Reading a nanobody interface, one edit at a time

Our target is an RNA polymerase sigma-24 subunit of the ECF subfamily, from Bacillaceae. The site is a helical surface that mixes aromatic and other hydrophobic side chains with polar and charged ones.

Target sequence: MPMEEFDELYFKYSDRIYSYILLMVGDKQIAEDLTQETFVKMFRNREQFQEQSQFSTWLISIARNCTIDYLRKQKPLFLWPFDRLTSITAKDTVEMKVEKNEAVGELYRQISMLKQKYKEVIILRKIQELSIKETADILGWSEGKVKMVTHRAMEKLRLHMKEEVDVHETIR

The starting binder, a 116-residue nanobody: QVQLVESGGGLVRTGGSLRLSCAASGSNIGRYIAKWYRQAPGLQREWIATIVTKRLILYASSVEGRFTGSRENEETVYLYLNNLEPEDTAVYYCEVRVKGEPPSYWGQGTQVTVSS

Predicted complex (target, then binder):
Amino acid sequence: MPMEEFDELYFKYSDRIYSYILLMVGDKQIAEDLTQETFVKMFRNREQFQEQSQFSTWLISIARNCTIDYLRKQKPLFLWPFDRLTSITAKDTVEMKVEKNEAVGELYRQISMLKQKYKEVIILRKIQELSIKETADILGWSEGKVKMVTHRAMEKLRLHMKEEVDVHETIR
Amino acid sequence: QVQLVESGGGLVRTGGSLRLSCAASGSNIGRYIAKWYRQAPGLQREWIATIVTKRLILYASSVEGRFTGSRENEETVYLYLNNLEPEDTAVYYCEVRVKGEPPSYWGQGTQVTVSS
């Protein structure tokens, strides 16, 4: 990967990486900081990218590593969840079409309330649209586990959405 | 359309410091990435730094620790040159890359001369 393409990669992926991290940590400033750390690490490790996987998958793996390392250092406070996460809106997570911000905001809020393994797999598989194989590689799981946990996560998300808002079409 | 003006160059003694600035003007330019390069006579242009945000700044190994980039506002980026040596003598250029636009915008350059 050529060094002179850093600008293109930043413009192309920075909002996507920010959105991934924001859904994981629930805090705008922390998401901004970890996004910047992700791109610093991408730049430093650019010669290690072995174009046998998609670049976006590799970059999301770097972002996840930065995020998990952060979360482990903050364990007691970040297990106290709902008041910090209820301020997340569709506007805060991804620039979305205005006419759909309310439904998208509720979806993202419900994702943020899932247990960690369910949250991660939904974000990777359904929000980031990674394949089962790519998701398994990032999480260190078997493909069978990815399939099973994704199914369970979707069921949990659908039930929570049904109890709060009847929006079955938004999770299909 | 973006217009770039570099300034802050000049003559300085070895060990001295300078602050270069690059002012970008143009209506509604949005997000952009600024880069600093230098070119000594007879040599190829050398990348020095890329300034993406206030906190995301990348440096060439040749200047890391001596040069510092900063971004004060949306219109101006800086390059602080410290502990200058005669080998730093060059014309310093600012390049600006705007998201979604064709090739970069370049300034005319500012001369830095370091004497013994």
């Amino acid at each position: 990967m050529p060094m002179e393409e850093f600008d293109e990669l930043y413009f192309k992926y920075s909002d996507r990486i920010y959105s991934y991290i924001l859904l994981m940590v629930g805090d705008k400033q922390i998401a901004e900081d970890l996004t910047q750390e992700t791109f610093v690490k991408m730049f430093r490790n650019r010669e290690q990218f072995q174009e046998q996987s998609q670049f976006s998958t590799w970059l999301i793996s770097i972002a996840r590593n930065c995020t998990i390392d952060y979360l482990r250092k903050q364990k007691p406070l970040f297990l106290w969840p709902f008041d910090r996460l209820t301020s997340i809106t569709a506007k805060d997570t991804v620039e979305m079409k205005v006419e759909k911000n309310e439904a998208v905001g509720e979806l993202y809020r419900q994702i943020s309330m899932l247990k960690q393994k369910y949250k991660e797999v939904i974000i990777l598989r359904k929000i980031q649209e990674l394949s089962i194989k790519e998701t398994a590689d990032i999480l260190g799981w078997s493909e069978g586990k990815v399939k099973m946990v994704t199914h369970r996560a979707m069921e949990k998300l659908r039930l929570h959405m049904k109890e709060e808002v009847d929006v079955h079409e938004t999770i299909r | 359309q973006v217009q770039l003006v570099e300034s802050g160059g000049g003559l300085v003694r070895t060990g001295g410091s300078l602050r270069l600035s690059c002012a970008a003007s143009g209506s509604n330019i949005g997000r952009y990435i600024a880069k600093w390069y230098r070119q000594a006579p007879g040599l190829q242009r050398e990348w020095i730094a890329t300034i993406v945000t206030k906190r995301l700044i990348l440096y060439a190994s040749s200047v890391e620790g001596r040069f510092t980039g900063s971004r004060e506002n949306e219109e101006t980026v800086y390059l602080y040159l410290n502990n200058l040596e005669p080998e730093d003598t060059a014309v310093y250029y600012c390049e600006v890359r705007v998201k979604g636009e064709p090739p970069s915008y370049w300034g005319q350059g500012t001369q830095v001369t370091v004497s013994s």

Every structure and outcome here is computed, and none comes from an experiment. Numbering runs sequentially along each chain and follows no antibody scheme.

At the start, the binder's CDR1 loop lies against target Asp7, Tyr10 and Phe11. CDR2 covers target Phe6, Tyr10, Gln36 and Phe43, while CDR3 reaches Glu8 and Phe11. All edits are to the binder.

Can you tell me how binding shifts, if at all, with K35H?

Prediction: It shifts sharply upward. In CDR1, Lys35 forms a salt bridge with target Asp7. Histidine hydrogen-bonds to that aspartate instead and also packs against target Met3, so the shorter side chain may fit better. We carry K35H forward.

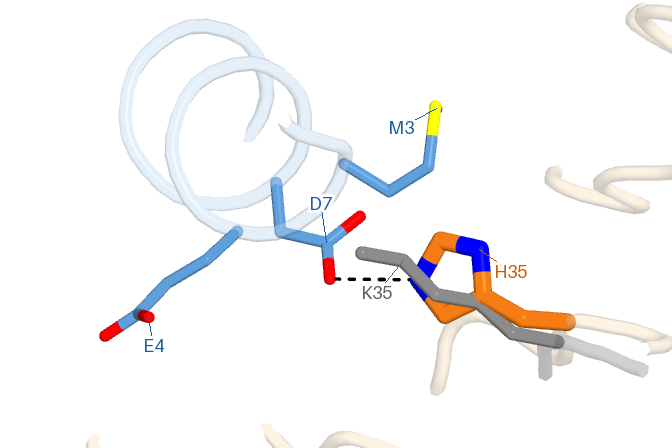
K35H beside target Met3, Glu4 and Asp7, with the old side chain gray, the new one orange and target residues blue. Each close-up shows one of several predicted models, with close polar atoms joined by dashes; the text goes by what most predictions agree on, which may be fewer bonds.

What happens to binding if we go with R97H?

Prediction: It is roughly unchanged. In the best design so far, Arg97 of CDR3 makes salt bridges with target Glu4 and Asp7. Histidine trades these for a hydrogen bond to Asp7 and packing against target Phe11, with no net benefit. Arg97 stays.

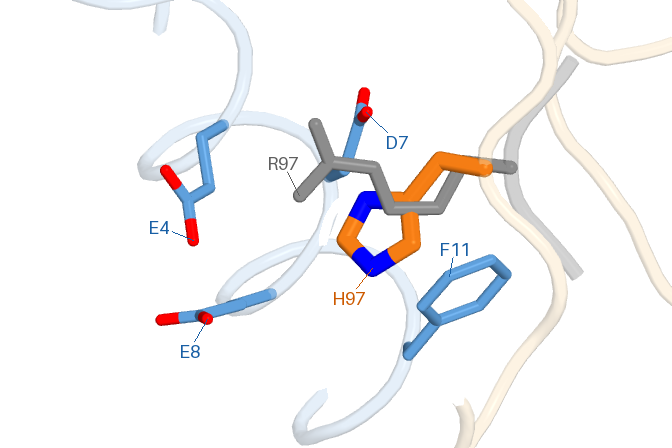
R97H with target Glu4, Asp7, Glu8 and Phe11.

Is the H35D variant a stronger binder?

Prediction: No, it binds about as well. Aspartate gives up histidine's contacts with target Met3 and Asp7 and puts a negative charge near Asp7. The contacts don't explain this tolerance, but perhaps the earlier gain owes more to removing the long lysine than to adding a ring. We keep His35.

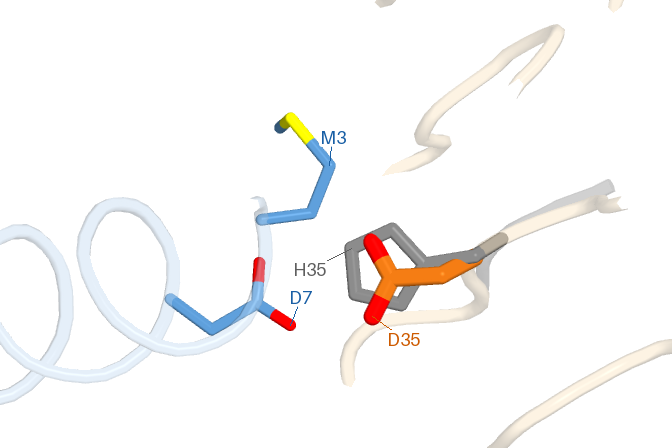
H35D near target Met3 and Asp7.

Imagine a variant that differs from the best design so far only by L56I. How does its affinity compare?

Prediction: Its affinity is lower. Both isomers at this CDR2 position touch target Tyr10 and Gln36, but a backbone hydrogen bond to Gln36 passes from position 56 to binder Arg55. Isoleucine branches closer to the backbone, which may seat the loop less comfortably. Leucine remains.

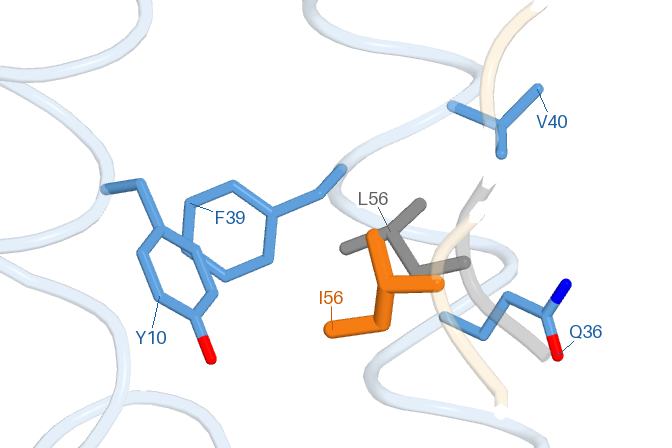
L56I among target Tyr10, Gln36, Phe39 and Val40.

After R97W, how well does this nanobody bind?

Prediction: Probably far less well than before. Arginine pairs with target Glu4 and Asp7, whereas tryptophan cannot be placed reliably. Its bulk may be the trouble, though we have no dependable contacts to show it. We drop the edit.

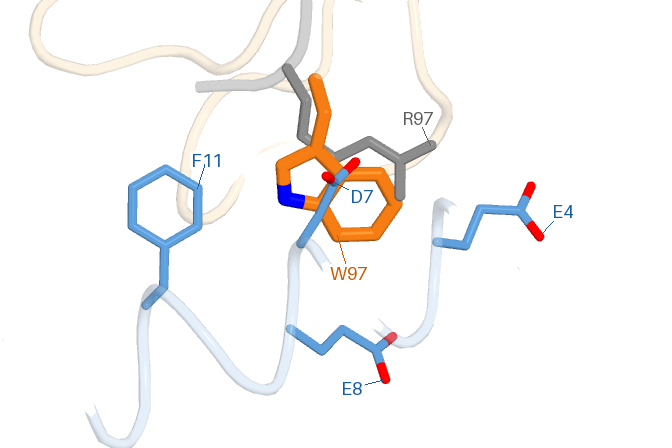
R97W alongside target Glu4, Asp7, Glu8 and Phe11.

How does binding shift, if at all, with R31G?

Prediction: It hardly shifts. Arg31 in CDR1 has a salt bridge to target Asp15 in the starting design, but by now only grazes it. Glycine just brushes target Phe11. Arginine seems to contribute little, though it stays for lack of a gain.

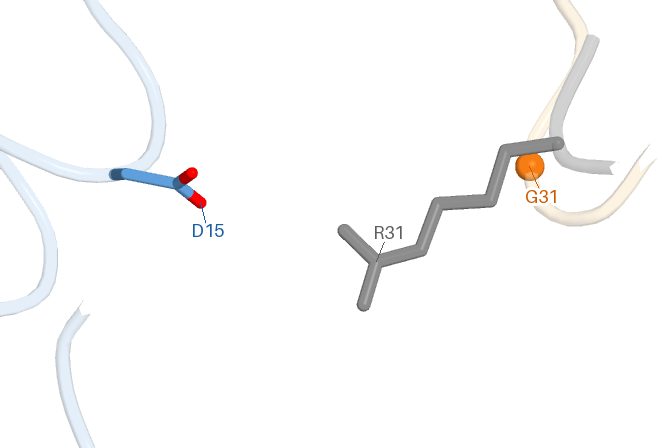
R31G near target Asp15.

What happens if we choose K99W?

Prediction: Binding gets weaker. Lys99 in CDR3 rests against target Phe11, and tryptophan touches both Phe11 and Tyr10. Extra aromatic packing sounds attractive, so the contacts alone don't account for the loss. Lysine's charge may suit the acidic surroundings better, and we retain it.

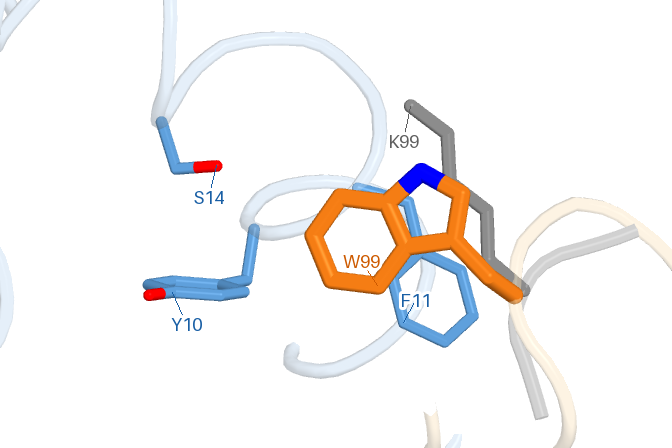
K99W with target Tyr10, Phe11 and Ser14.

Is the R31E variant a stronger binder?

Prediction: Yes, stronger. Where arginine only skims target Asp15, glutamate packs against target Phe11, and binder Arg97 picks up contact with that ring too. Since merely removing arginine makes little difference, the gain plausibly comes from something glutamate adds, such as this packing. R31E joins K35H.

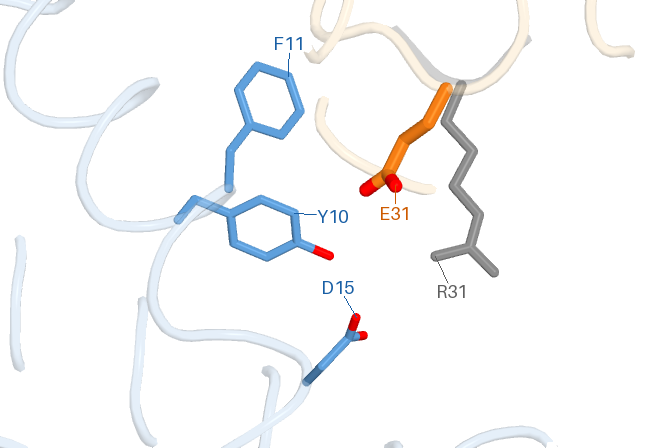
R31E beside target Tyr10, Phe11 and Asp15.

Suppose we change only T53K in the best design so far. How does affinity compare?

Prediction: Affinity is higher. Thr53 in CDR2 scarcely reaches target Tyr10 and Gln36, while the longer lysine lies against Gln36. Binder Arg55 gains packing with target Asp33 and a backbone hydrogen bond to Gln36, and binder Glu31 gains a hydrogen bond to target Tyr10. Binder Arg97 loses its packing against target Glu4, but on balance the loops appear better seated. We carry T53K forward too.

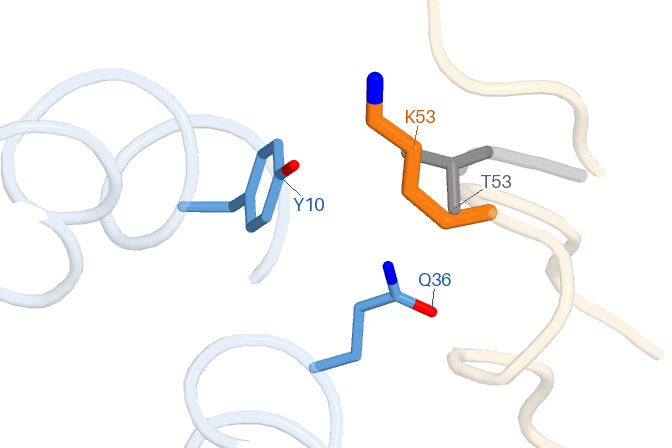
T53K with target Tyr10 and Gln36.

After V52F, how well does the nanobody bind?

Prediction: Probably much less well. Valine and phenylalanine both meet target Phe6 and Tyr10 from CDR2, but the surroundings change. Binder Glu31 loses its hydrogen bond to Tyr10, and binder Lys53 and Arg55 lose packing with target Gln36 and Asp33, respectively. The larger ring may wedge the surfaces apart. Val52 stays.

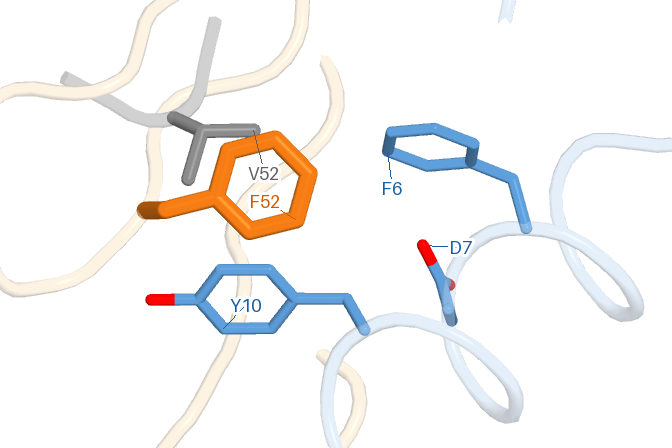
V52F against target Phe6, Asp7 and Tyr10.

Can you say how binding shifts, if at all, with R55A?

Prediction: It doesn't shift appreciably. Alanine forfeits the salt bridge to target Asp33, yet keeps the packing and backbone hydrogen bond with target Gln36. That suggests the charge pair is dispensable. We continue with Arg55.

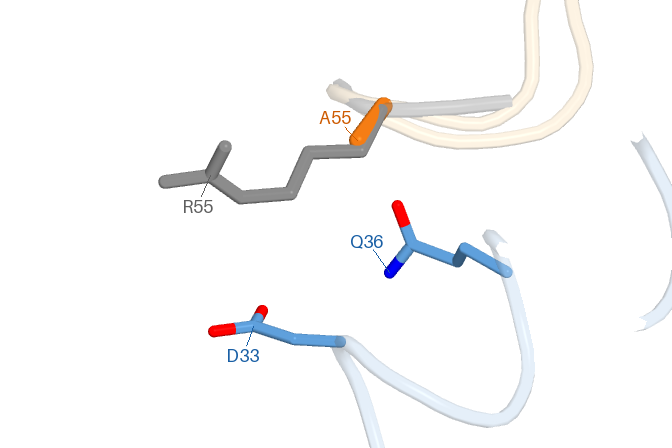
R55A beside target Asp33 and Gln36.

What happens to binding with R97N?

Prediction: Very little changes. Asparagine replaces the salt bridges to target Glu4 and Asp7 with a hydrogen bond to Asp7, and binder Glu31 loses its bond to target Tyr10. Positive charge looks optional here. The edit is not adopted.

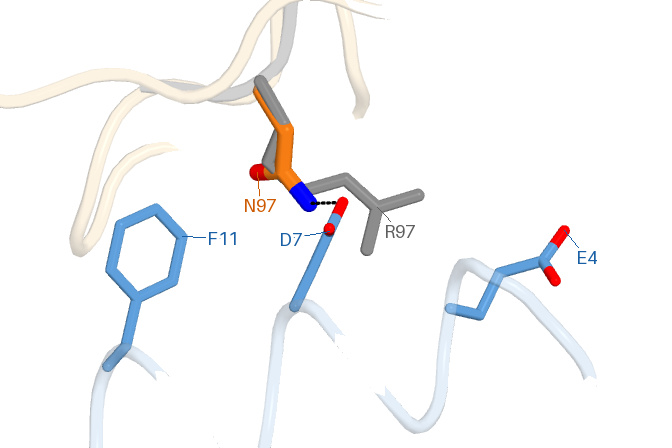
R97N with target Glu4, Asp7 and Phe11.

Is the R97G variant a stronger binder?

Prediction: No, it binds about equally well. Glycine has no side chain to form salt bridges and makes only glancing contact with target Asp7 and Phe11. Binder Glu31 loses its bond to target Tyr10, and binder Thr50 its packing against target Met3. None of these seems essential, and we leave Arg97 in place.

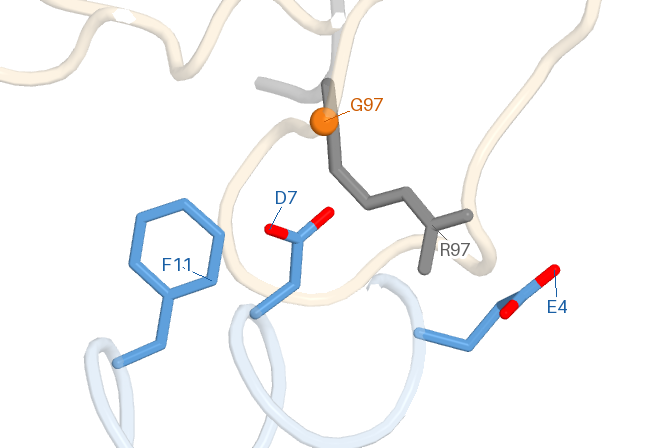
R97G near target Glu4, Asp7 and Phe11.

Picture the best design so far with just R97K added. Where does its affinity stand?

Prediction: Affinity is comparable. Lysine preserves the positive charge and the salt bridge to target Asp7, loses the one to Glu4, and touches target Phe11. This conservative swap gives no reason to replace arginine.

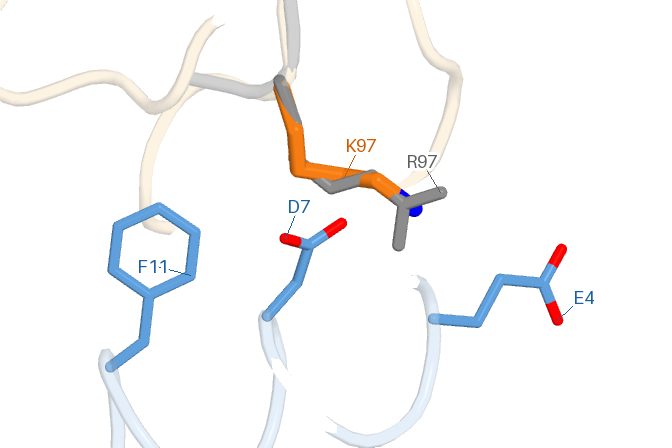
R97K beside target Glu4, Asp7 and Phe11.

After R97Q, how well does this binder bind?

Prediction: Probably about as well as before. Neutral glutamine leans on target Asp7 without either salt bridge, and binder Glu31 again loses its bond to target Tyr10. Position 97 appears to carry little of the load. Arginine remains.

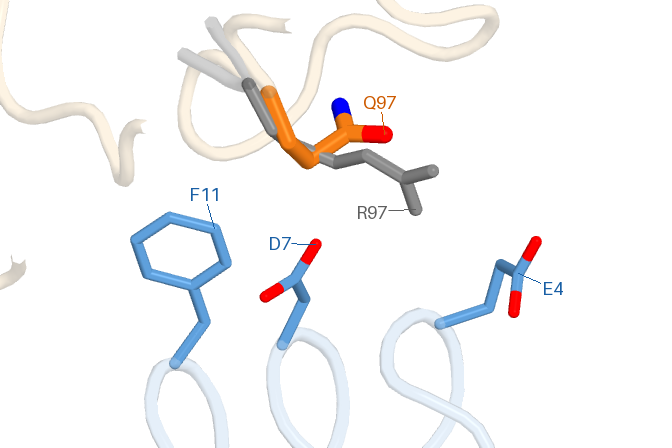
R97Q alongside target Glu4, Asp7 and Phe11.

Which way, if any, does binding shift with L56H?

Prediction: It shifts steeply downward. By now Leu56 nestles among target Phe6, Tyr10, Gln36, Phe39 and Val40. Histidine instead lies against target Glu32, Thr35 and Gln36, hydrogen-bonding to Tyr10 and the Glu32 backbone. Binder Val52 and Lys53 also lose packing. The new polar contacts, including a salt bridge from binder Glu64 to target Arg44, apparently cannot repay leaving the hydrophobic patch. We keep leucine.

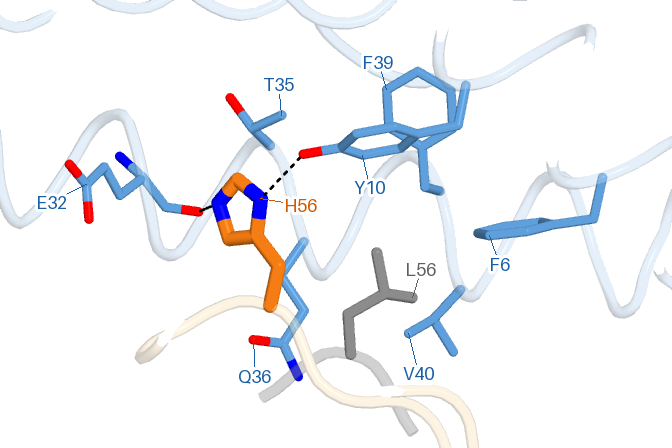
L56H among target Phe6, Tyr10, Glu32, Thr35, Gln36, Phe39 and Val40.

What happens to binding if we go with T50Y?

Prediction: Binding gets much weaker. Thr50 in CDR2 touches target Met3. Tyrosine reaches target Phe6 as well, but binder Val52 loses its own contact with Phe6, suggesting that the big ring crowds out a neighbor. Threonine stays.

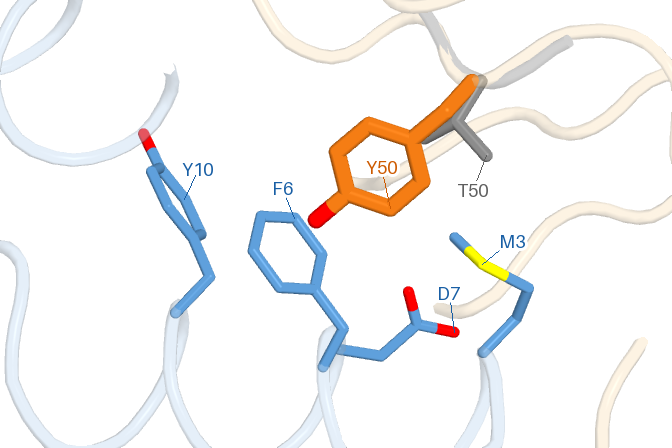
T50Y with target Met3, Phe6, Asp7 and Tyr10.

The best design overall is R31E+K35H+T53K. It is predicted to bind far better than the starting nanobody, and its interface is modelled with confidence.

Final sequence: QVQLVESGGGLVRTGGSLRLSCAASGSNIGEYIAHWYRQAPGLQREWIATIVKKRLILYASSVEGRFTGSRENEETVYLYLNNLEPEDTAVYYCEVRVKGEPPSYWGQGTQVTVSS

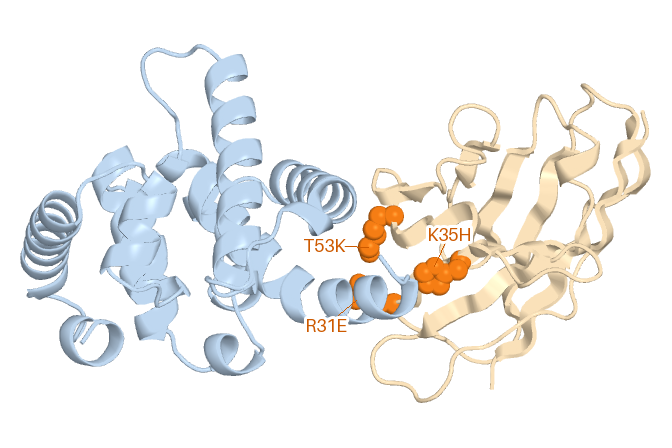
The final complex, with the target pale blue, the binder pale orange and side chains that differ from the start as orange spheres.

So what does this target want from a binder? The predictions favor a closely fitted hydrophobic core, with binder Val52, Leu56 and Leu58 covering target Phe6, Tyr10, Phe39, Val40 and Phe43. Binder Ile33 and framework Trp47 extend the packing, although they and Leu58 go untested. Leucine is preferred at 56 over both its isomer and polar histidine, and small side chains at 50 and 52 are preferred over the aromatic rings tried.

Around that core, the predictions favor histidine or aspartate over lysine at binder position 35, glutamate at 31 beside target Tyr10 and Phe11, and lysine at 53 reaching target Gln36. The salt bridges from binder positions 55 and 97 appear optional. Above all, the predictions argue against adding aromatic bulk at 50, 52, 97 or 99, even where it brings new contacts.